Biochemist: Which surface of the target, a ModE family transcriptional regulator from Sphingomonadaceae, does this nanobody cover?

The target: MSVATSGGAPRARLRTSARNQLYGMVTAIVHGPINAEVGLLVNDRIVIDALVTNTSVEALGLHPGGTAVALIKSSFITLLDDVPGLRLSARNLIGGTIVAIIEGPVESEVVVDIGEETELAAVVTTQSLKDMGLAIGRTTLAAFKASHVILATEA

The starting nanobody: EVQLVESGGGVVQPGGSLRLSCAASGFSFDIEYNYWYRQAAGIERELIASIDEGGDTDYVDSVKGRFTISRDNSENTMYLQMNSLRAEDTGLYYCATTLRERYQKIFVWGQGTLVTVSS

Modelled complex:
Amino acid sequence: MSVATSGGAPRARLRTSARNQLYGMVTAIVHGPINAEVGLLVNDRIVIDALVTNTSVEALGLHPGGTAVALIKSSFITLLDDVPGLRLSARNLIGGTIVAIIEGPVESEVVVDIGEETELAAVVTTQSLKDMGLAIGRTTLAAFKASHVILATEA
Amino acid sequence: EVQLVESGGGVVQPGGSLRLSCAASGFSFDIEYNYWYRQAAGIERELIASIDEGGDTDYVDSVKGRFTISRDNSENTMYLQMNSLRAEDTGLYYCATTLRERYQKIFVWGQGTLVTVSS
Repeated sequence: MSVATSGGAPRARLRTSARNQLYGMVTAIVHGPINAEVGLLVNDRIVIDALVTNTSVEALGLHPGGTAVALIKSSFITLLDDVPGLRLSARNLIGGTIVAIIEGPVESEVVVDIGEETELAAVVTTQSLKDMGLAIGRTTLAAFKASHVILATEA
Repeated sequence: EVQLVESGGGVVQPGGSLRLSCAASGFSFDIEYNYWYRQAAGIERELIASIDEGGDTDYVDSVKGRFTISRDNSENTMYLQMNSLRAEDTGLYYCATTLRERYQKIFVWGQGTLVTVSS
């Protein structure tokens, strides 16, 4: 299997259709009645949140201090301008700098450097890319829902 | 300015006890979880204990029954009571917490306090 190319302390890259594969250490698990919010430290600074079922926490053996990988489809990442008073229900909102754009006729891939040698890939419509003026070197916010993060562990 | 300040480290004999403190200051603080990590020479930091906003605690197996994390919300201070210390507990102890910096959730570390367990 190929070596993982995303941030954290990568081991082997998982074979998956999700463009974003981020290894990290579980920081916290907050249980609700059915679901749990799991924090994952994906480098030495950035924490992402995943919302998974309590059954999944048990089945995957998730615990603080353990390791996991976050899988995030690039189409589930929304890019936003940083405007005063911004409020979203999406739990993950991470600032970064655009370092690559692969433009297609209908959709474009935007690669955002979120620091600490960690990148996120987002797919947006090409019209949105143009309307927002997204360009290499500009800053943007990457937003995604905790429920759109899939967690995996090694068996 | 965001700061976590550890104190209480020192030299102690095997079987002894120490109490570490972690005072938080300098920020609008949204504490979801507070943590203690340790780092022995030449290895990565490891999470050893955590406490959530509701007071629920979690520990790694190597310290269960010997270490107790607690919090005094009125002083914005977290503690680690370490009993029955052993040579393998020697290391630099860090407190940590999460906070939101503008929009993103980040992990904030203290500077560390040294614990040496030797006879």

Structural biologist: It covers strands bearing the target's Thr27, Ala28, Val30, Leu41, Val47 and Leu93, along with the charged Arg45, Asp49, Asp82 and Arg91. The binder's CDR3 loop makes most of the contacts, pairing backbone to backbone with the target. Numbering is sequential along each chain, not by an antibody scheme. All structures and binding effects here come from a computer model, not from measurement.

Biochemist: What happens when the binder has tyrosine 33 changed to tryptophan, glutamine 104 and lysine 105 to methionine, and phenylalanine 107 to aspartate?

Structural biologist: That variant is far less likely to bind, by the model. The original Phe107 rests on the target's Thr27, Leu41 and Val47, and Lys105 forms a salt bridge with target Asp49. Aspartate plausibly suits that greasy patch poorly, but the variant cannot be placed reliably, so the cause is uncertain.

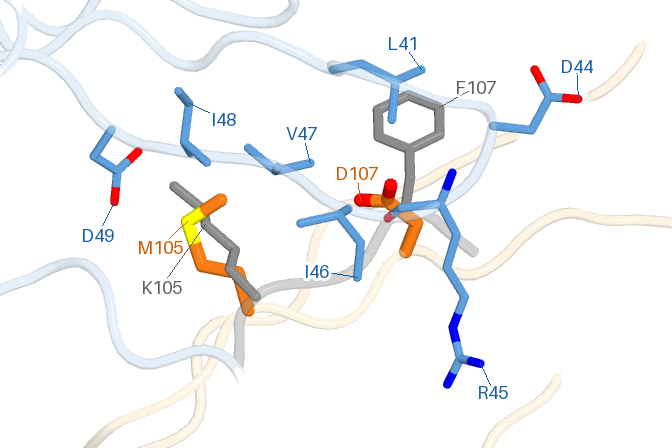
Lysine 105 to methionine and phenylalanine 107 to aspartate, overlaid on the earlier pose near target Leu41, Val47 and Asp49, with old side chains gray, new ones orange and target residues blue. Throughout, dashed lines are the polar contacts of just the one model drawn; the text counts only contacts that most of the models share.

Biochemist: And tyrosine 33 to alanine, arginine 102 to glutamine, glutamine 104 to threonine and isoleucine 106 to arginine?

Structural biologist: Together they are predicted to be harmful. Ala33 gives up the packing on target Ala28 and Val30, and Gln102 loses the salt bridge to target Asp82. Thr104 trades hydrogen bonds with the target's Leu93 and Gly95 for contact with its Ile46, while Arg106 brings a like charge beside target Arg45. Any of these could contribute.

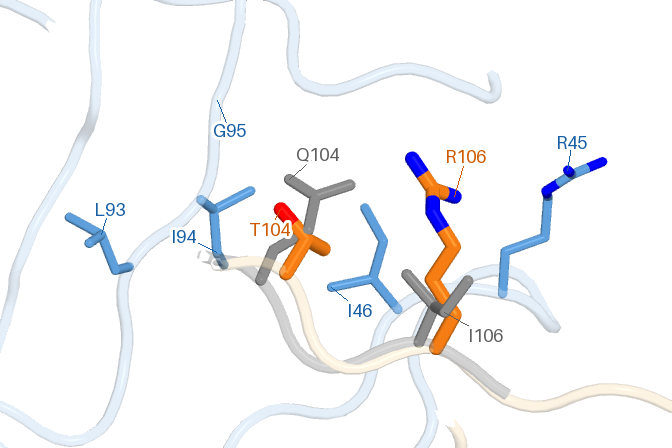
Glutamine 104 to threonine and isoleucine 106 to arginine, with target Arg45, Ile46 and Leu93.

Biochemist: What about phenylalanine 29 to serine, tyrosine 33 to isoleucine, arginine 102 to tyrosine and phenylalanine 107 to lysine?

Structural biologist: This is expected to be a much weaker binder. No dependable pose emerges. A charge replaces the ring that lay on target Leu41 and Val47, and target Asp82 loses its arginine partner, but the effects cannot be separated.

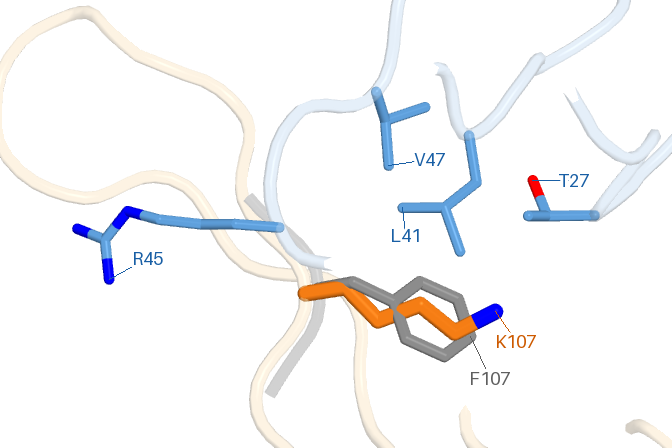
Phenylalanine 107 to lysine, with target Thr27, Leu41 and Val47.

Biochemist: Suppose we take glutamate 32 to phenylalanine, lysine 105 to serine, isoleucine 106 to proline and phenylalanine 107 to arginine?

Structural biologist: Those changes are predicted to diminish binding greatly, and the binder's placement becomes uncertain. In the incumbent, still the starting design, residues 105 and 107 pair with the backbone of target Val47 and Arg45. A proline between them might distort that pairing, and arginine may suit the nonpolar patch poorly.

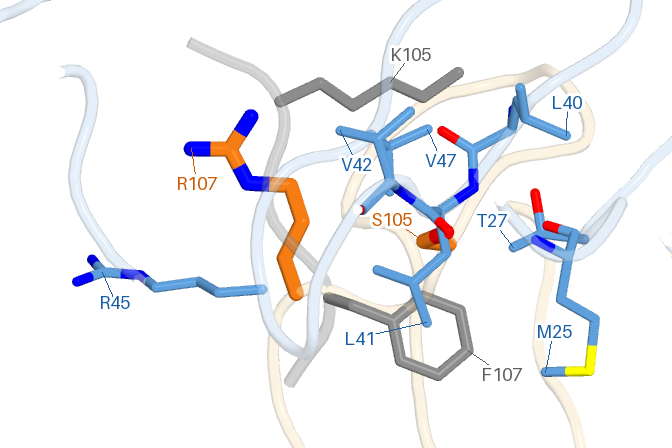
Phenylalanine 107 to arginine and lysine 105 to serine, overlaid on the earlier pose near target Thr27, Leu41 and Val47.

Biochemist: How about tyrosine 33 to valine, tyrosine 35 to arginine, arginine 102 to histidine and phenylalanine 107 to tryptophan?

Structural biologist: By the model, that variant is much less likely to bind, and it has no trustworthy pose. Both tyrosines lying against target Ala28 are gone, and tryptophan may be too bulky at 107, though these are only candidate explanations.

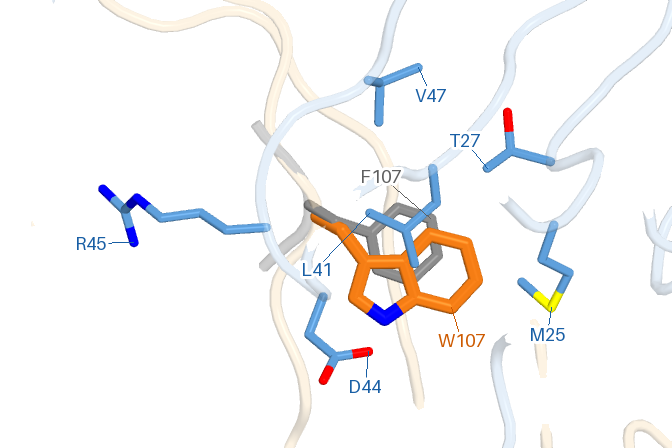
Phenylalanine 107 to tryptophan, with target Met25, Thr27, Leu41 and Val47.

Biochemist: And isoleucine 31 to aspartate, glycine 54 to aspartate, aspartate 58 to glutamate and arginine 102 to asparagine?

Structural biologist: They are predicted to be harmless, without gain, so the incumbent stays. Positions 31 and 54 make no lasting contact, and Glu58 only grazes target Pro64. Target Asp82 loses both its salt bridge and its contact with binder Tyr103, suggesting that neither is essential.

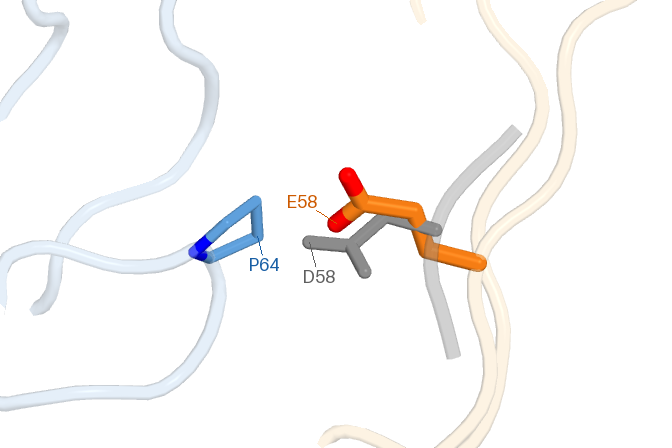
Aspartate 58 to glutamate, with target Pro64.

Biochemist: What does phenylalanine 107 to methionine do alone?

Structural biologist: It is predicted to boost binding greatly, and this variant becomes the incumbent. Met107 keeps the packing on target Thr27 and Leu41 and the backbone hydrogen bond with target Arg45, though it drops the Val47 contact here. Binder Arg100 gains a hydrogen bond to the backbone of target Arg91, whose charge is no longer close to binder Lys105. A flexible nonpolar side chain may let the loop settle better than a rigid ring does.

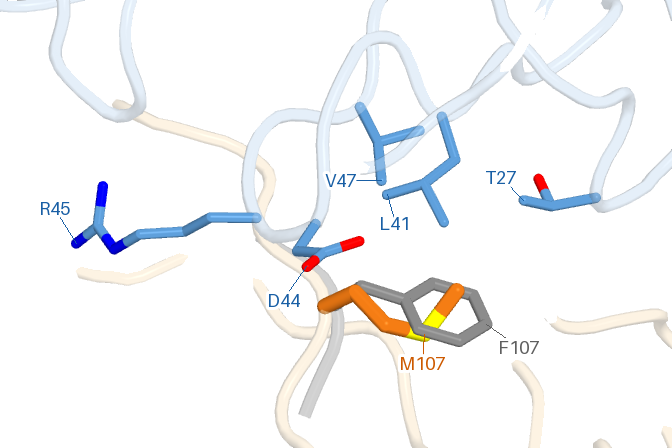
Phenylalanine 107 to methionine, with target Thr27, Leu41, Arg45 and Val47.

Biochemist: And aspartate 58 to arginine?

Structural biologist: Predicted binding is about the same, so the change is not kept. Aspartate only brushes target Pro64 and arginine finds no steady partner, so little seems at stake.

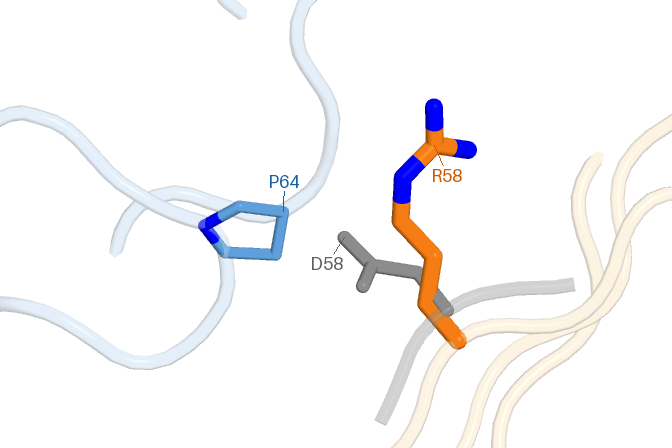
Aspartate 58 to arginine, with target Pro64.

Biochemist: What of tyrosine 33 to leucine?

Structural biologist: It is predicted to be harmless, and the incumbent stands. The ring lies against target Ala28 and Val30, whereas leucine hardly reaches Ala28. That packing appears dispensable in this background.

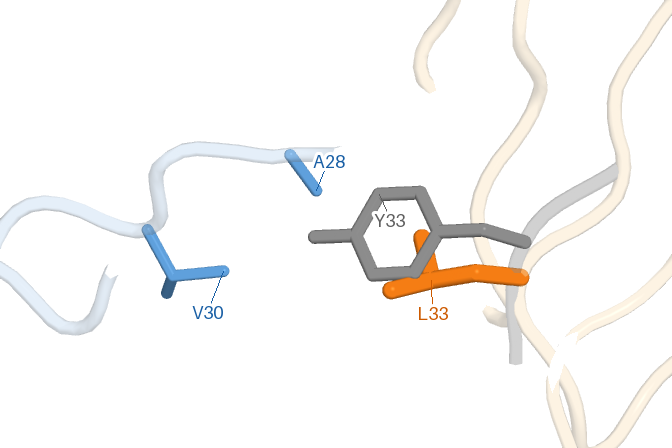
Tyrosine 33 to leucine, with target Ala28 and Val30.

Biochemist: How does arginine 100 to tyrosine fare?

Structural biologist: It is about as likely to bind, by the model, so arginine stays. Arg100 forms a salt bridge with target Asp49 and bonds to the backbone of target Arg91, but also sits near that residue's positive charge. Tyrosine merely skims Arg91, so lost attraction and relieved repulsion may cancel.

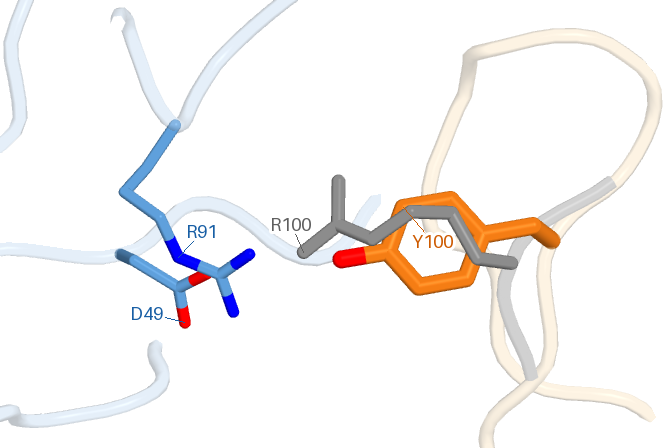
Arginine 100 to tyrosine, with target Asp49 and Arg91.

Biochemist: What about isoleucine 31 to aspartate, tyrosine 33 to tryptophan, tyrosine 103 to glycine and isoleucine 106 to valine?

Structural biologist: The set is predicted to be helpful, and all of it carries forward. Trp33 still covers target Ala28 and Val30, Val106 still leans on target Arg45, and Asp31 has no steady contact. Gly103 surrenders the ring's packing on target Leu93 and Leu141, while binder Gln104 shifts its packing from target Ile94 to Leu93. Glycine may ease the loop's turn, but no single change can be credited.

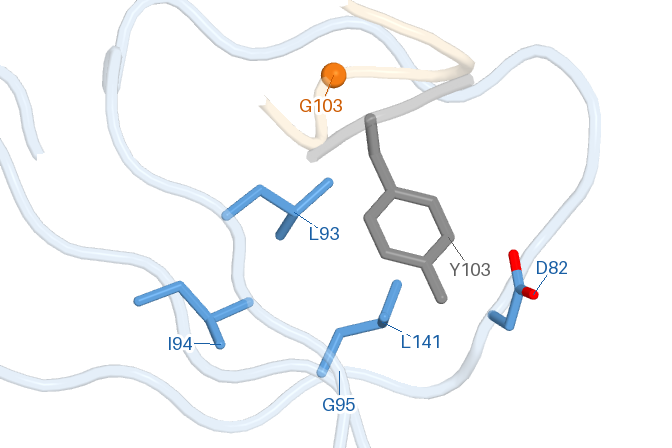
Tyrosine 103 to glycine, with target Asp82, Leu93 and Leu141.

Biochemist: And serine 28 to leucine, phenylalanine 29 to leucine, tryptophan 33 to arginine and methionine 107 to arginine?

Structural biologist: The expected result is a far weaker binder. Positions 28 and 29 stay off the target, and Arg33 loses target Val30. Arg107 retains target Leu41 and also lies against target Asp44 and Arg45, but binder Lys105 loses its backbone bond to target Val47, and Val106 its packing. A charge at 107 may be disturbing the paired stretch.

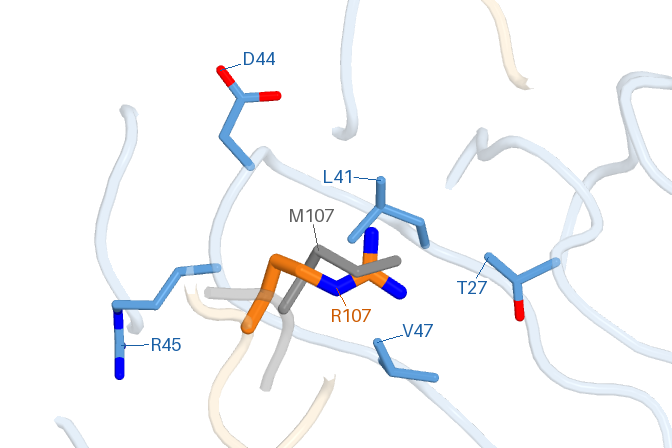
Methionine 107 to arginine, with target Leu41, Asp44, Arg45 and Val47.

Biochemist: What follows from phenylalanine 29 to leucine, glutamate 32 to histidine, aspartate 58 to glutamate and lysine 105 to threonine?

Structural biologist: This variant is expected to be a stronger binder and becomes the incumbent. Thr105 keeps the backbone bond and packing with target Val47, and replaces the salt bridge to target Asp49 with a hydrogen bond. Glu58 now rests on target Pro64, while Leu29 and His32 make no steady contact. Binder Gln104 gains hydrogen bonds to the backbone of target Val47 and Leu93 and loses one to Gly95. Threonine's preference for strands may help, though it is not tested alone.

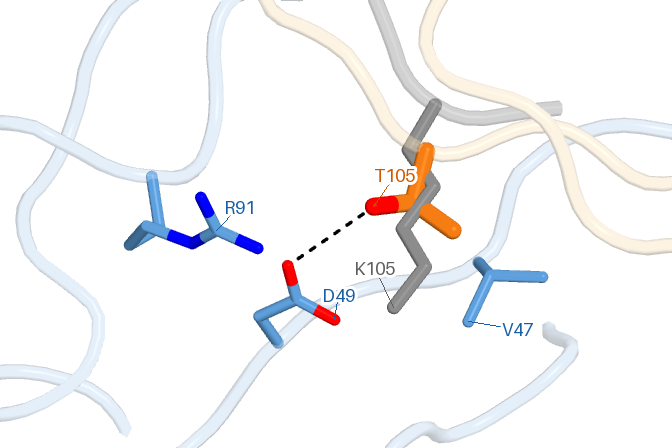
Lysine 105 to threonine, with target Val47, Asp49 and Arg91.

Biochemist: How about threonine 98 to serine, arginine 100 to tyrosine, glutamate 101 to leucine and glycine 103 to asparagine?

Structural biologist: They are predicted to diminish binding. Positions 100 and 101 lose their salt bridges to target Asp49 and Arg45, and Ser98 loses a faint touch on target Val47. Tyr100 engages the target's Arg91, and Asn103 its Leu88, Ala90 and Leu93, but these contacts apparently do not compensate.

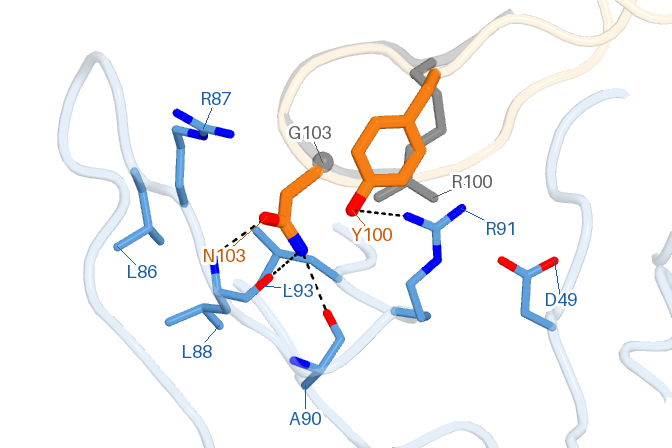
Glycine 103 to asparagine and arginine 100 to tyrosine, with target Asp49, Leu88, Ala90 and Arg91.

Biochemist: And arginine 100 to tryptophan?

Structural biologist: That change is predicted to be harmful. Tryptophan lies against target Arg91 but loses the hydrogen bond to its backbone and the salt bridge to target Asp49. Binder Trp33 and Met107 also lose their packing on target Val30 and Val47, respectively. Since tyrosine is tolerated in an earlier background, lost charge may not be the whole story; bulk, or the absence of Lys105 as another partner for Asp49, could matter.

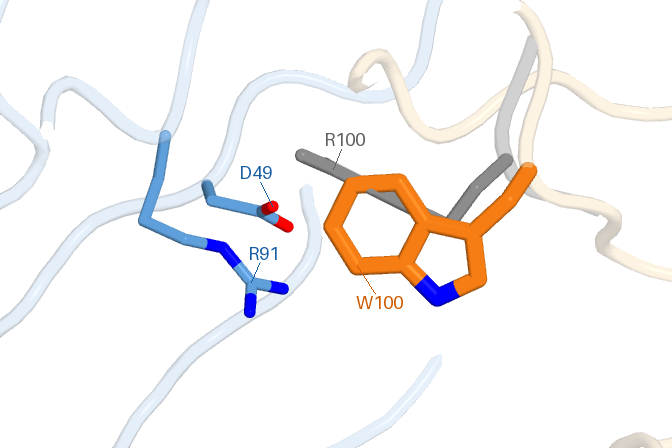
Arginine 100 to tryptophan, with target Asp49 and Arg91.

Biochemist: Which design comes out best overall?

Structural biologist: The incumbent carrying Leu29, Asp31, His32, Trp33, Glu58, Gly103, Thr105, Val106 and Met107. It is expected to be a far stronger binder than the start, and its interface is modelled with confidence.

Its sequence: EVQLVESGGGVVQPGGSLRLSCAASGFSLDDHWNYWYRQAAGIERELIASIDEGGDTEYVDSVKGRFTISRDNSENTMYLQMNSLRAEDTGLYYCATTLRERGQTVMVWGQGTLVTVSS

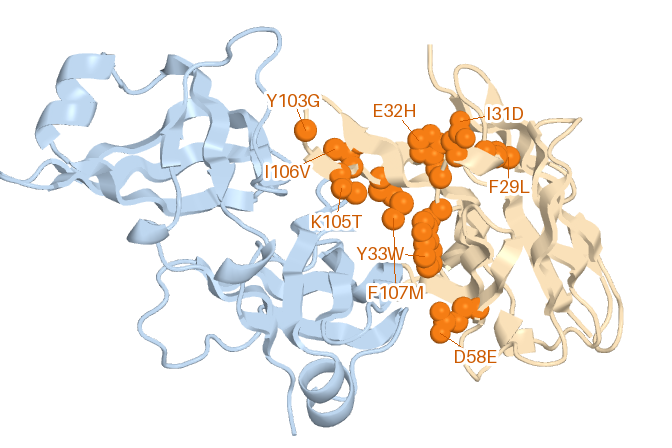
The whole final complex, with the target pale blue, the binder pale orange and side chains that differ from the start as orange spheres.

Biochemist: So what does this target want from a binder?

Structural biologist: The predictions favor a CDR3 whose residues 105 and 107 pair with the backbone of target Val47 and Arg45. The clearest preference is flexible, nonpolar methionine at 107, against target Thr27, Leu41 and Val47. The favored design also sets Gln104 on target Leu93 and Ile94, Thr105 and Arg100 by target Asp49, and Glu101 and Val106 by target Arg45, with glycine at 103, although that evidence comes mostly from grouped changes. Binder positions 33, 58 and 102 look more tolerant. The predictions argue against tryptophan at 100 and, from combined changes only, against charge or extra bulk at 107 and proline or arginine at 106.